The target is pyridoxamine 5'-phosphate oxidase from Carnobacteriaceae.

Target sequence: MNLIETYNGILNENNYLALATSVEGEANVRVVNYYENPAVPGILYIRTKNDKQKVVEFTANPVVAFATIIKSKYEYIRVQNAVIERCMEPLSEEIKLAFTKREPNFSEKNEGTVFFAIHFQSVSVTINPTSPALTVKF

Starting nanobody (VHH), numbered sequentially along the chain: EVQLVESGGGLVQAGGSLGLSCSASGLIVEKSFNGWYRQAPGKQREFVARIFRSGSIDYADTVKGRFTISRDNAKNTVYLQMNSLKPEDTAVYYCSSISLNGQWYWGQGTLVTVSS

Backbone model:
């Protein structure tokens, strides 16, 4: 089994992740769309409106966790202790490519929209309910 | 072993300026997510400023325009320049760092007192 190919397969067949935050011991979670550039492993991108509560939470504590949403088969990735940061604007071409890969009509200029990069060094890959999760490092 | 050591705290009059520094050992500032927090007497510790690996910077609304975070990768040091200081900025200031594994590290703190 090629774990990197499995990881990439899960990412390519999924559009959503559950993104968990924690501020002063209080946890929160929501589902977000994610975007990735295959040439830049270990980073996922999201966008949101600047006035959303999650943006306040990222600023207070940028350490986050996430799991991809199971769509078919019992396959998902999970990341603990990822670090989220706001992207500098204007977005680099590298970041734009992540968005246009899934949205050919992507426009960076949308009122009140902000972009974040989620950094992680490793992921836990689950491929079936009876096997231990496997670790992929980048 | 990771250590963060703050320096530069002291007593300053309102309207004055003070520069804090945070010397790191056991981790590489350039590869980390570095910031400053503060805790005033009787209050919860609160976020002040953060500089990310990319160079992206966040500030608390209460300090925007007055405080500047920066880093010197060659010296493995993070700075907080505080201008236009107010009595409400009086607090113990803590340097923080988050490693690529999401591990938090904290300094022991340096006291800043702003007199009116």
């Amino acid at each position: 089994m090629n774990l990197i190919e499995t990881y990439n397969g899960i990412l390519n067949e999924n559009n959503y992740l559950a993104l968990a935050t924690s501020v002063e011991g209080e946890a929160n979670v929501r589902v977000v769309n994610y975007y990735e550039n295959p040439a830049v492993p270990g980073i996922l991108y999201i966008r949101t409106k600047n006035d959303k509560q999650k943006v306040v939470e990222f600023t207070a504590n940028p350490v986050v966790a996430f799991a991809t949403i199971i769509k078919s088969k019992y396959e998902y990735i999970r990341v603990q202790n990822a670090v989220i940061e706001r992207c500098m604007e204007p977005l680099s071409e590298e970041i734009k490519l992540a968005f246009t890969k899934r949205e050919p009509n992507f426009s960076e200029k949308n009122e009140g929209t902000v972009f974040f990069a989620i950094h992680f060094q490793s992921v836990s890959v689950t491929i079936n309910p009876t096997s231990p999760a496997l670790t992929v490092k980048f | 072993e990771v250590q963060l050591v703050e320096s530069g705290g002291g007593l300053v009059q309102a309207g004055g300026s003070l520069g804090l520094s945070c010397s790191a050992s056991g981790l590489i500032v350039e590869k980390s997510f570095n910031g400053w927090y503060r805790q005033a007497p009787g209050k919860q510790r609160e976020f002040v400023a953060r500089i990310f690996r990319s160079g992206s910077i966040d500030y608390a609304d209460t300090v925007k325009g007055r405080f500047t975070i920066s880093r010197d990768n060659a010296k493995n040091t993070v700075y907080l320049q505080m201008n236009s200081l107010k009595p409400e900025d009086t607090a113990v200031y803590y340097c923080s760092s988050i490693s690529l594994n999401g591990q938090w590290y904290w300094g022991q703190g340096t006291l800043v007192t702003v007199s009116s």

All structures and binding outcomes here are computed predictions, and none has been measured.

Round 1 makes S54D+N101S in the binder's CDR2 and CDR3, and ranks far worse than the starting design, which remains the parent, the best design so far. S54 hydrogen-bonds to target E85, while N101 only brushes target N81 and Q121. The variant has no reliable bound structure, so the loss cannot be traced to either change.

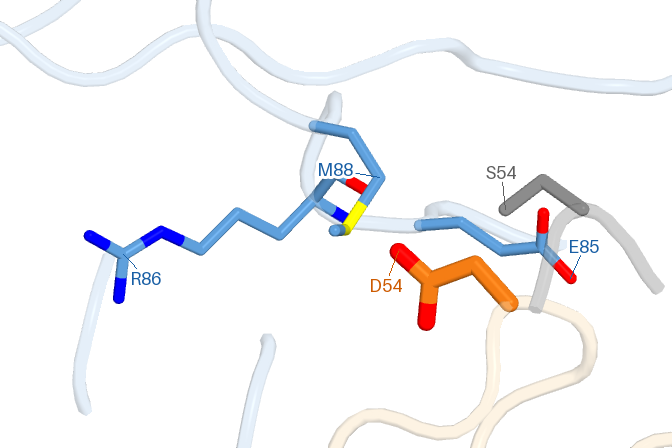
S54D near target E85, R86 and M88, with the old side chain gray, the new one orange and target residues blue. In every panel, a dashed line is a polar contact in that particular model; the text follows the consensus of the predictions, so the two can differ.

Round 2 tries R50H+D58K, both in CDR2, and is predicted to destabilize the complex greatly. In the parent, R50 hydrogen-bonds to the backbone of target T59 and rests on P62, and D58 forms a salt bridge with target R86. The variant cannot be placed with confidence, but histidine may be too short to reach that backbone, and lysine would face a like charge.

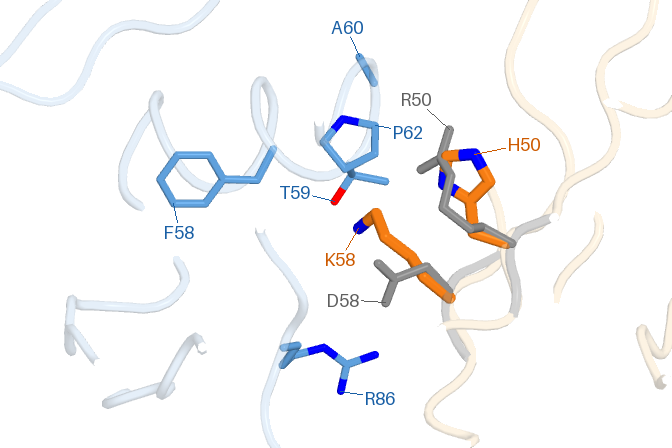
R50H+D58K laid onto the parent's pose, with target F58, T59, A60, P62 and R86.

In round 3, F52L+G102S+W104V ranks far worse. F52 in CDR2 lies against target E85; in CDR3, W104 covers target P62 and V63, and G102 hardly meets the surface. Shrinking two aromatic side chains plausibly costs packing, though there is no dependable model of the variant to confirm it.

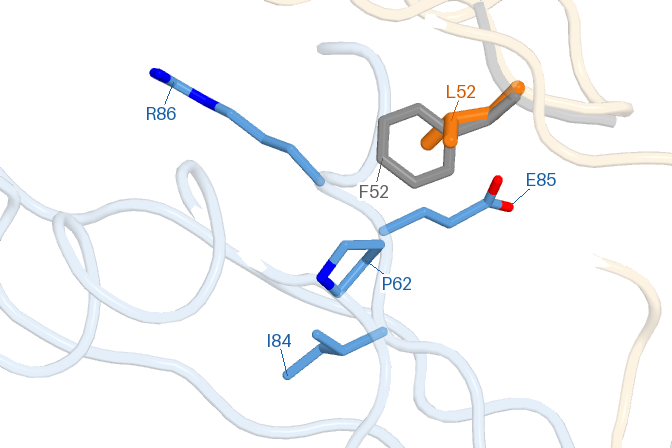
F52L beside target P62, I84, E85 and R86.

Round 4 combines F33S+F52W+D58L, and the predicted complex is much less stable. F33 in CDR1 sits on target V83 and H119, a surface serine would struggle to cover. Tryptophan adds bulk beside target E85, and leucine cannot pair with the charge of target R86. With the new pose uncertain, any of these could be responsible.

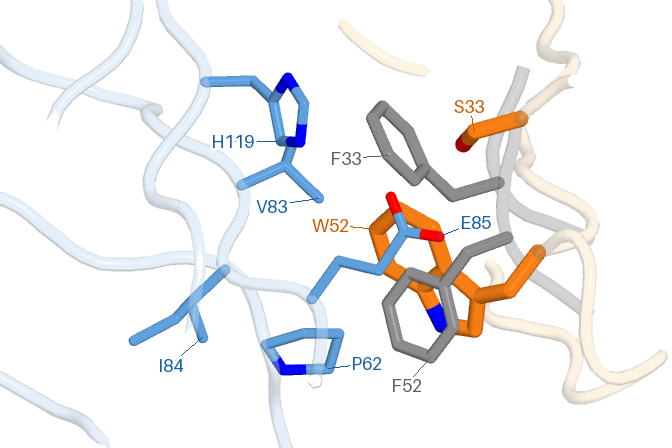
F33S+F52W among target P62, V83, I84, E85 and H119.

Round 5 introduces F52Y+S99D+N101S, ranks far better and becomes the parent. Y52 keeps the ring against target E85, and D99 in CDR3 grazes target V83 as serine did. S101 now makes a backbone hydrogen bond to target Q121. Elsewhere, framework F47 settles on target A60, S56 on target R86, and S54 adds a backbone hydrogen bond to target E85, while I57 loses its own to target R86. Tyrosine's hydroxyl may suit these polar surroundings, but the credit belongs to the set.

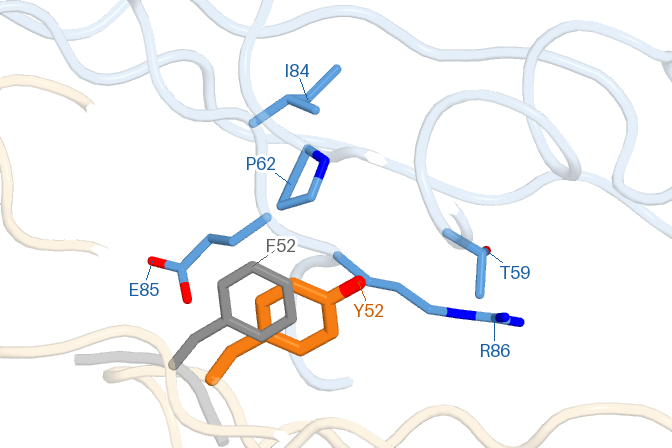
F52Y with target T59, P62, I84, E85 and R86.

Round 6, S54D+I98V, ranks far worse than this new parent. D54 trades serine's hydrogen bonds with target E85 for packing on target M88 and a bond to its backbone. In CDR3, I98 spans target P62, V63 and V83, whereas the shorter valine reaches only V83. Binder R53 gains a salt bridge to target E85 and a hydrogen bond to H119, but S56 comes off target R86 and L100 off target Q121. The lost packing may outweigh the polar gains.

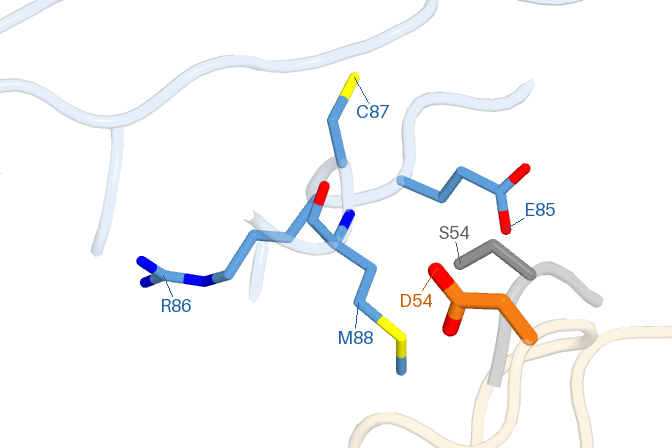
S54D alongside target E85, R86, C87 and M88.

With F33Y+S54I+G102D, round 7 is predicted to destabilize the complex strongly. F33 contacts target V83, E85 and H119, where an added hydroxyl might not fit. Isoleucine cannot make serine's side-chain hydrogen bond to target E85, and D102 would bring a charge near the nonpolar target V63 and V83. No trustworthy pose emerges to separate these possibilities.

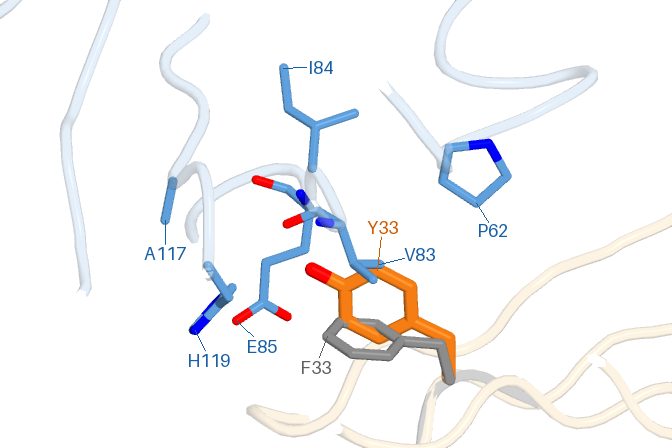
F33Y laid onto the parent's pose, near target P62, V83, E85 and H119.

Round 8 tests S54K+G102Y+W104N, which ranks far worse. The broad ring of W104 lies across target N61, P62 and V63, and a small, polar asparagine is unlikely to replace it. This echoes round 3, although the binding mode is again unresolved and the larger side chains at 54 and 102 may contribute.

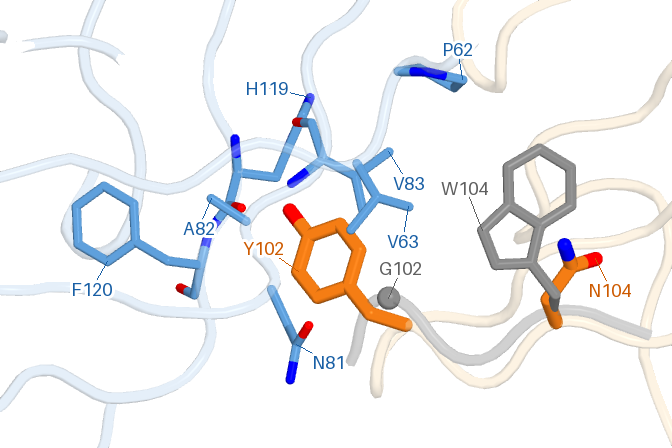
G102Y+W104N laid onto the parent's pose, near target P62, V63, N81 and V83.

Round 9 makes R50F+D99E and also ranks far below the parent. Phenylalanine might cover target P62, but cannot donate arginine's hydrogen bond to the backbone of target T59. Since D99 only skims target V83, position 50 is the likelier cause, an inference with no reliable variant structure behind it.

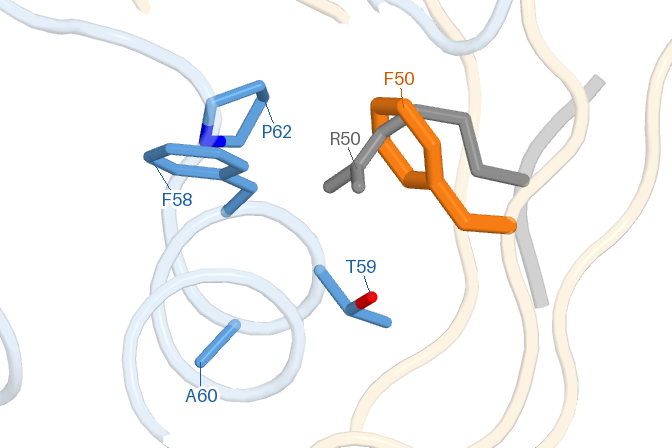
R50F next to target F58, T59, A60 and P62.

In round 10, S54D+S56A is predicted to stabilize the complex, and both CDR2 changes are carried forward. D54 again gives up its hydrogen bonds to target E85 to lie against M88 and bond to its backbone, despite the like charge of E85 nearby. A56 loses serine's hydrogen bonds to the backbone of target R86 and M88 but still rests on R86. F33 extends onto target P62 and I84, and R53 onto target E85, while I98 leaves target V63 and L100 leaves target Q121. Aspartate at 54 is therefore acceptable in some contexts, and its companion changes seem to matter.

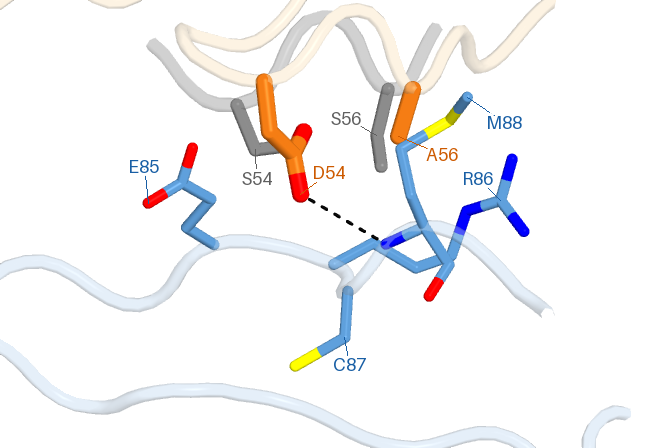
S54D+S56A with target E85, R86, C87 and M88.

Round 11 applies F33S+R50K+D99T and ranks far worse. S33 replaces broad packing on target P62, V83, I84 and E85 with a hydrogen bond to E85. K50 leaves target T59 and P62 for a salt bridge with E85, and T99 has no lasting contact. The binder shifts: framework Y37 moves its hydrogen bond from the backbone of target A60 to T59, and binder E46 approaches the like-charged target E24. New polar bonds apparently do not repay the lost fit around target P62.

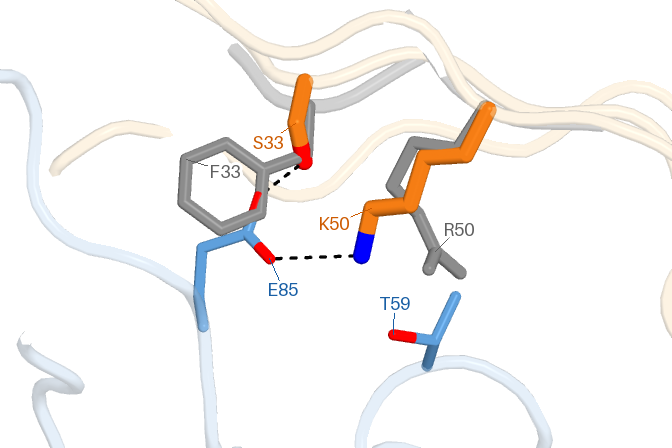
F33S+R50K with target T59 and E85, the parent laid onto the variant's pose.

For round 12, R50E+D54E+A56P, the prediction is a much less stable complex. Glutamate cannot donate R50's hydrogen bond to the backbone of target T59. The longer acid at 54 may misalign with target M88, and proline may distort the loop beside target R86. These remain guesses, since the variant finds no convincing pose.

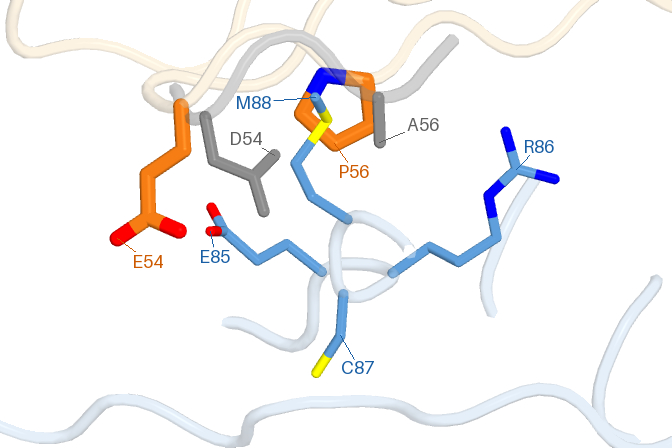
D54E+A56P near target E85, R86, C87 and M88.

Round 13 changes CDR1 with S32N+F33L, ranks better and supplies the new parent. Neither residue at 32 holds a steady contact with the target. L33 keeps the packing on target P62, V83 and E85, though not I84. L100 gains contact with target V83, and D54 is no longer close to the charge of target E85. Position 33 thus appears to need nonpolar bulk more than a ring, although the two changes are not tested apart.

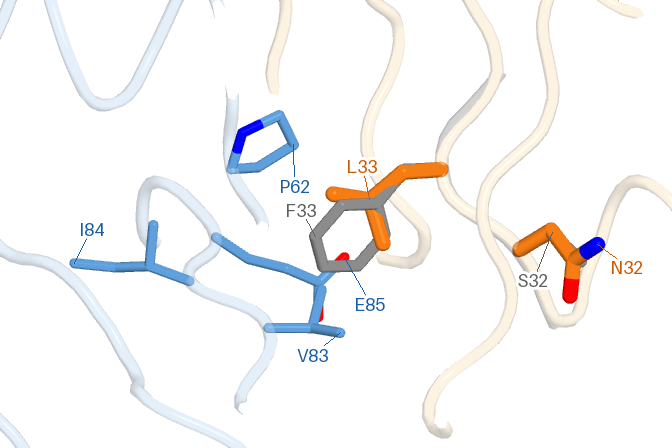
S32N+F33L with target P62, V83, I84 and E85.

Round 14, D58L+D99E+G102P, is predicted to destabilize the complex considerably. L58 still lies against target T59 and R86, but the salt bridge to R86 is gone. E99 stays marginal, and P102 adds packing on target V63, N81 and V83. I57 regains a backbone hydrogen bond to target R86 as R53 loses one to target E85. The missing charge pair is a plausible cause, consistent with rounds 2 and 4.

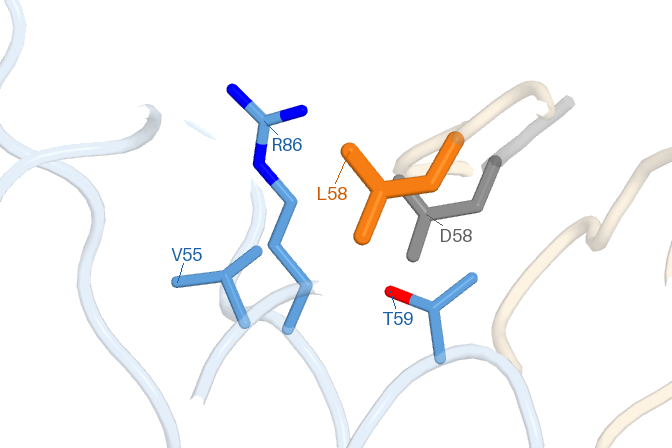
D58L beside target V55, T59 and R86.

Round 15 brings G55L+G102A, which ranks about the same, so the parent stays. Leucine at 55 in CDR2 makes no more of target M88 than glycine does. A102 nestles against target V63 and N81, and S101 gains a hydrogen bond to target Q121, but R53 loses its packing and backbone hydrogen bond with target E85. Gains and losses may cancel.

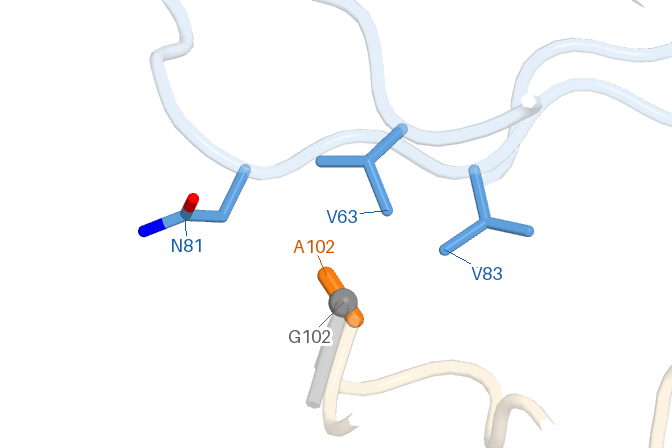
G102A facing target V63, N81 and V83.

In round 16, Y52F+A56L ranks far worse. Y52 contacts target E85 and R86, whereas phenylalanine keeps only E85. A56 fits against target R86 and M88, whereas leucine keeps only R86. D54 also loses its bond to the backbone of target M88, and D58 its packing on target R86. The missing hydroxyl, the added bulk or both seem to unsettle CDR2.

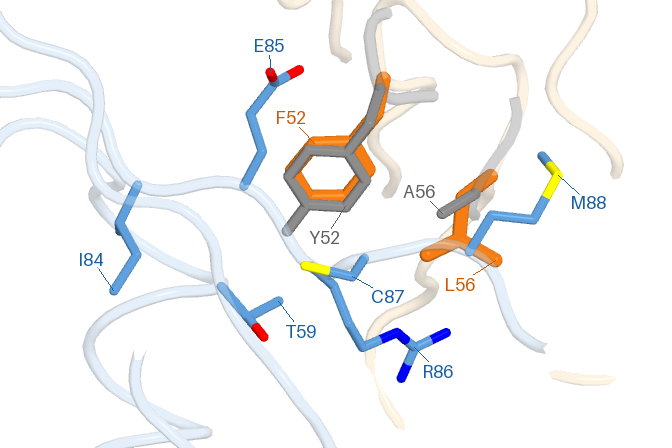
Y52F+A56L among target T59, I84, E85, R86, C87 and M88.

The best design overall comes from round 13. It carries S32N+F33L+F52Y+S54D+S56A+S99D+N101S, ranks far better than the start and has a confidently predicted interface.

Final sequence: EVQLVESGGGLVQAGGSLGLSCSASGLIVEKNLNGWYRQAPGKQREFVARIYRDGAIDYADTVKGRFTISRDNAKNTVYLQMNSLKPEDTAVYYCSSIDLSGQWYWGQGTLVTVSS

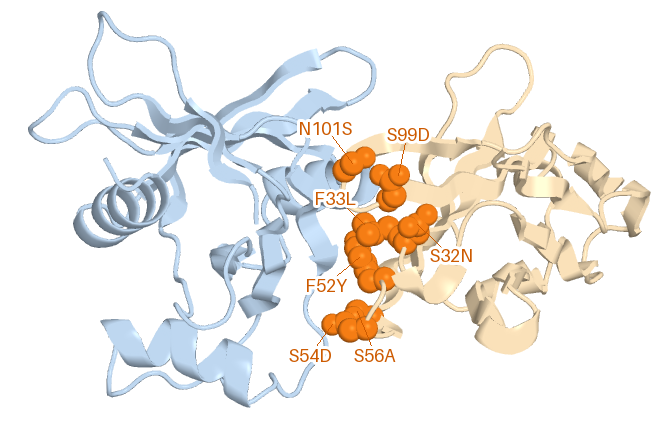
The whole final complex, with the target pale blue, the binder pale orange and side chains that differ from the start as orange spheres.

The predictions favor a binder that covers the nonpolar patch of target P62, V63 and V83 with substantial hydrophobic side chains: L33, I98, L100 and W104. Beside that patch, the backbone of target T59 and A60 takes hydrogen bonds from binder R50 and Y37, with F47 packed alongside.

Along target E85 to M88, they favor a closely fitted CDR2 with complementary charges. R53 pairs with target E85 and D58 with target R86, Y52 lies across both of those target residues, and D54 bonds to the backbone of target M88 in company with a small A56.

The predictions disfavor designs that replace R50 or D58, shrink I98 or W104, put serine at 33, or put leucine or proline at 56. Because every round combines changes, these are patterns rather than isolated effects. Extra contacts at 102 bring no clear predicted benefit in the combinations tried, and new polar bonds do not appear to compensate for uncovering the nonpolar patch.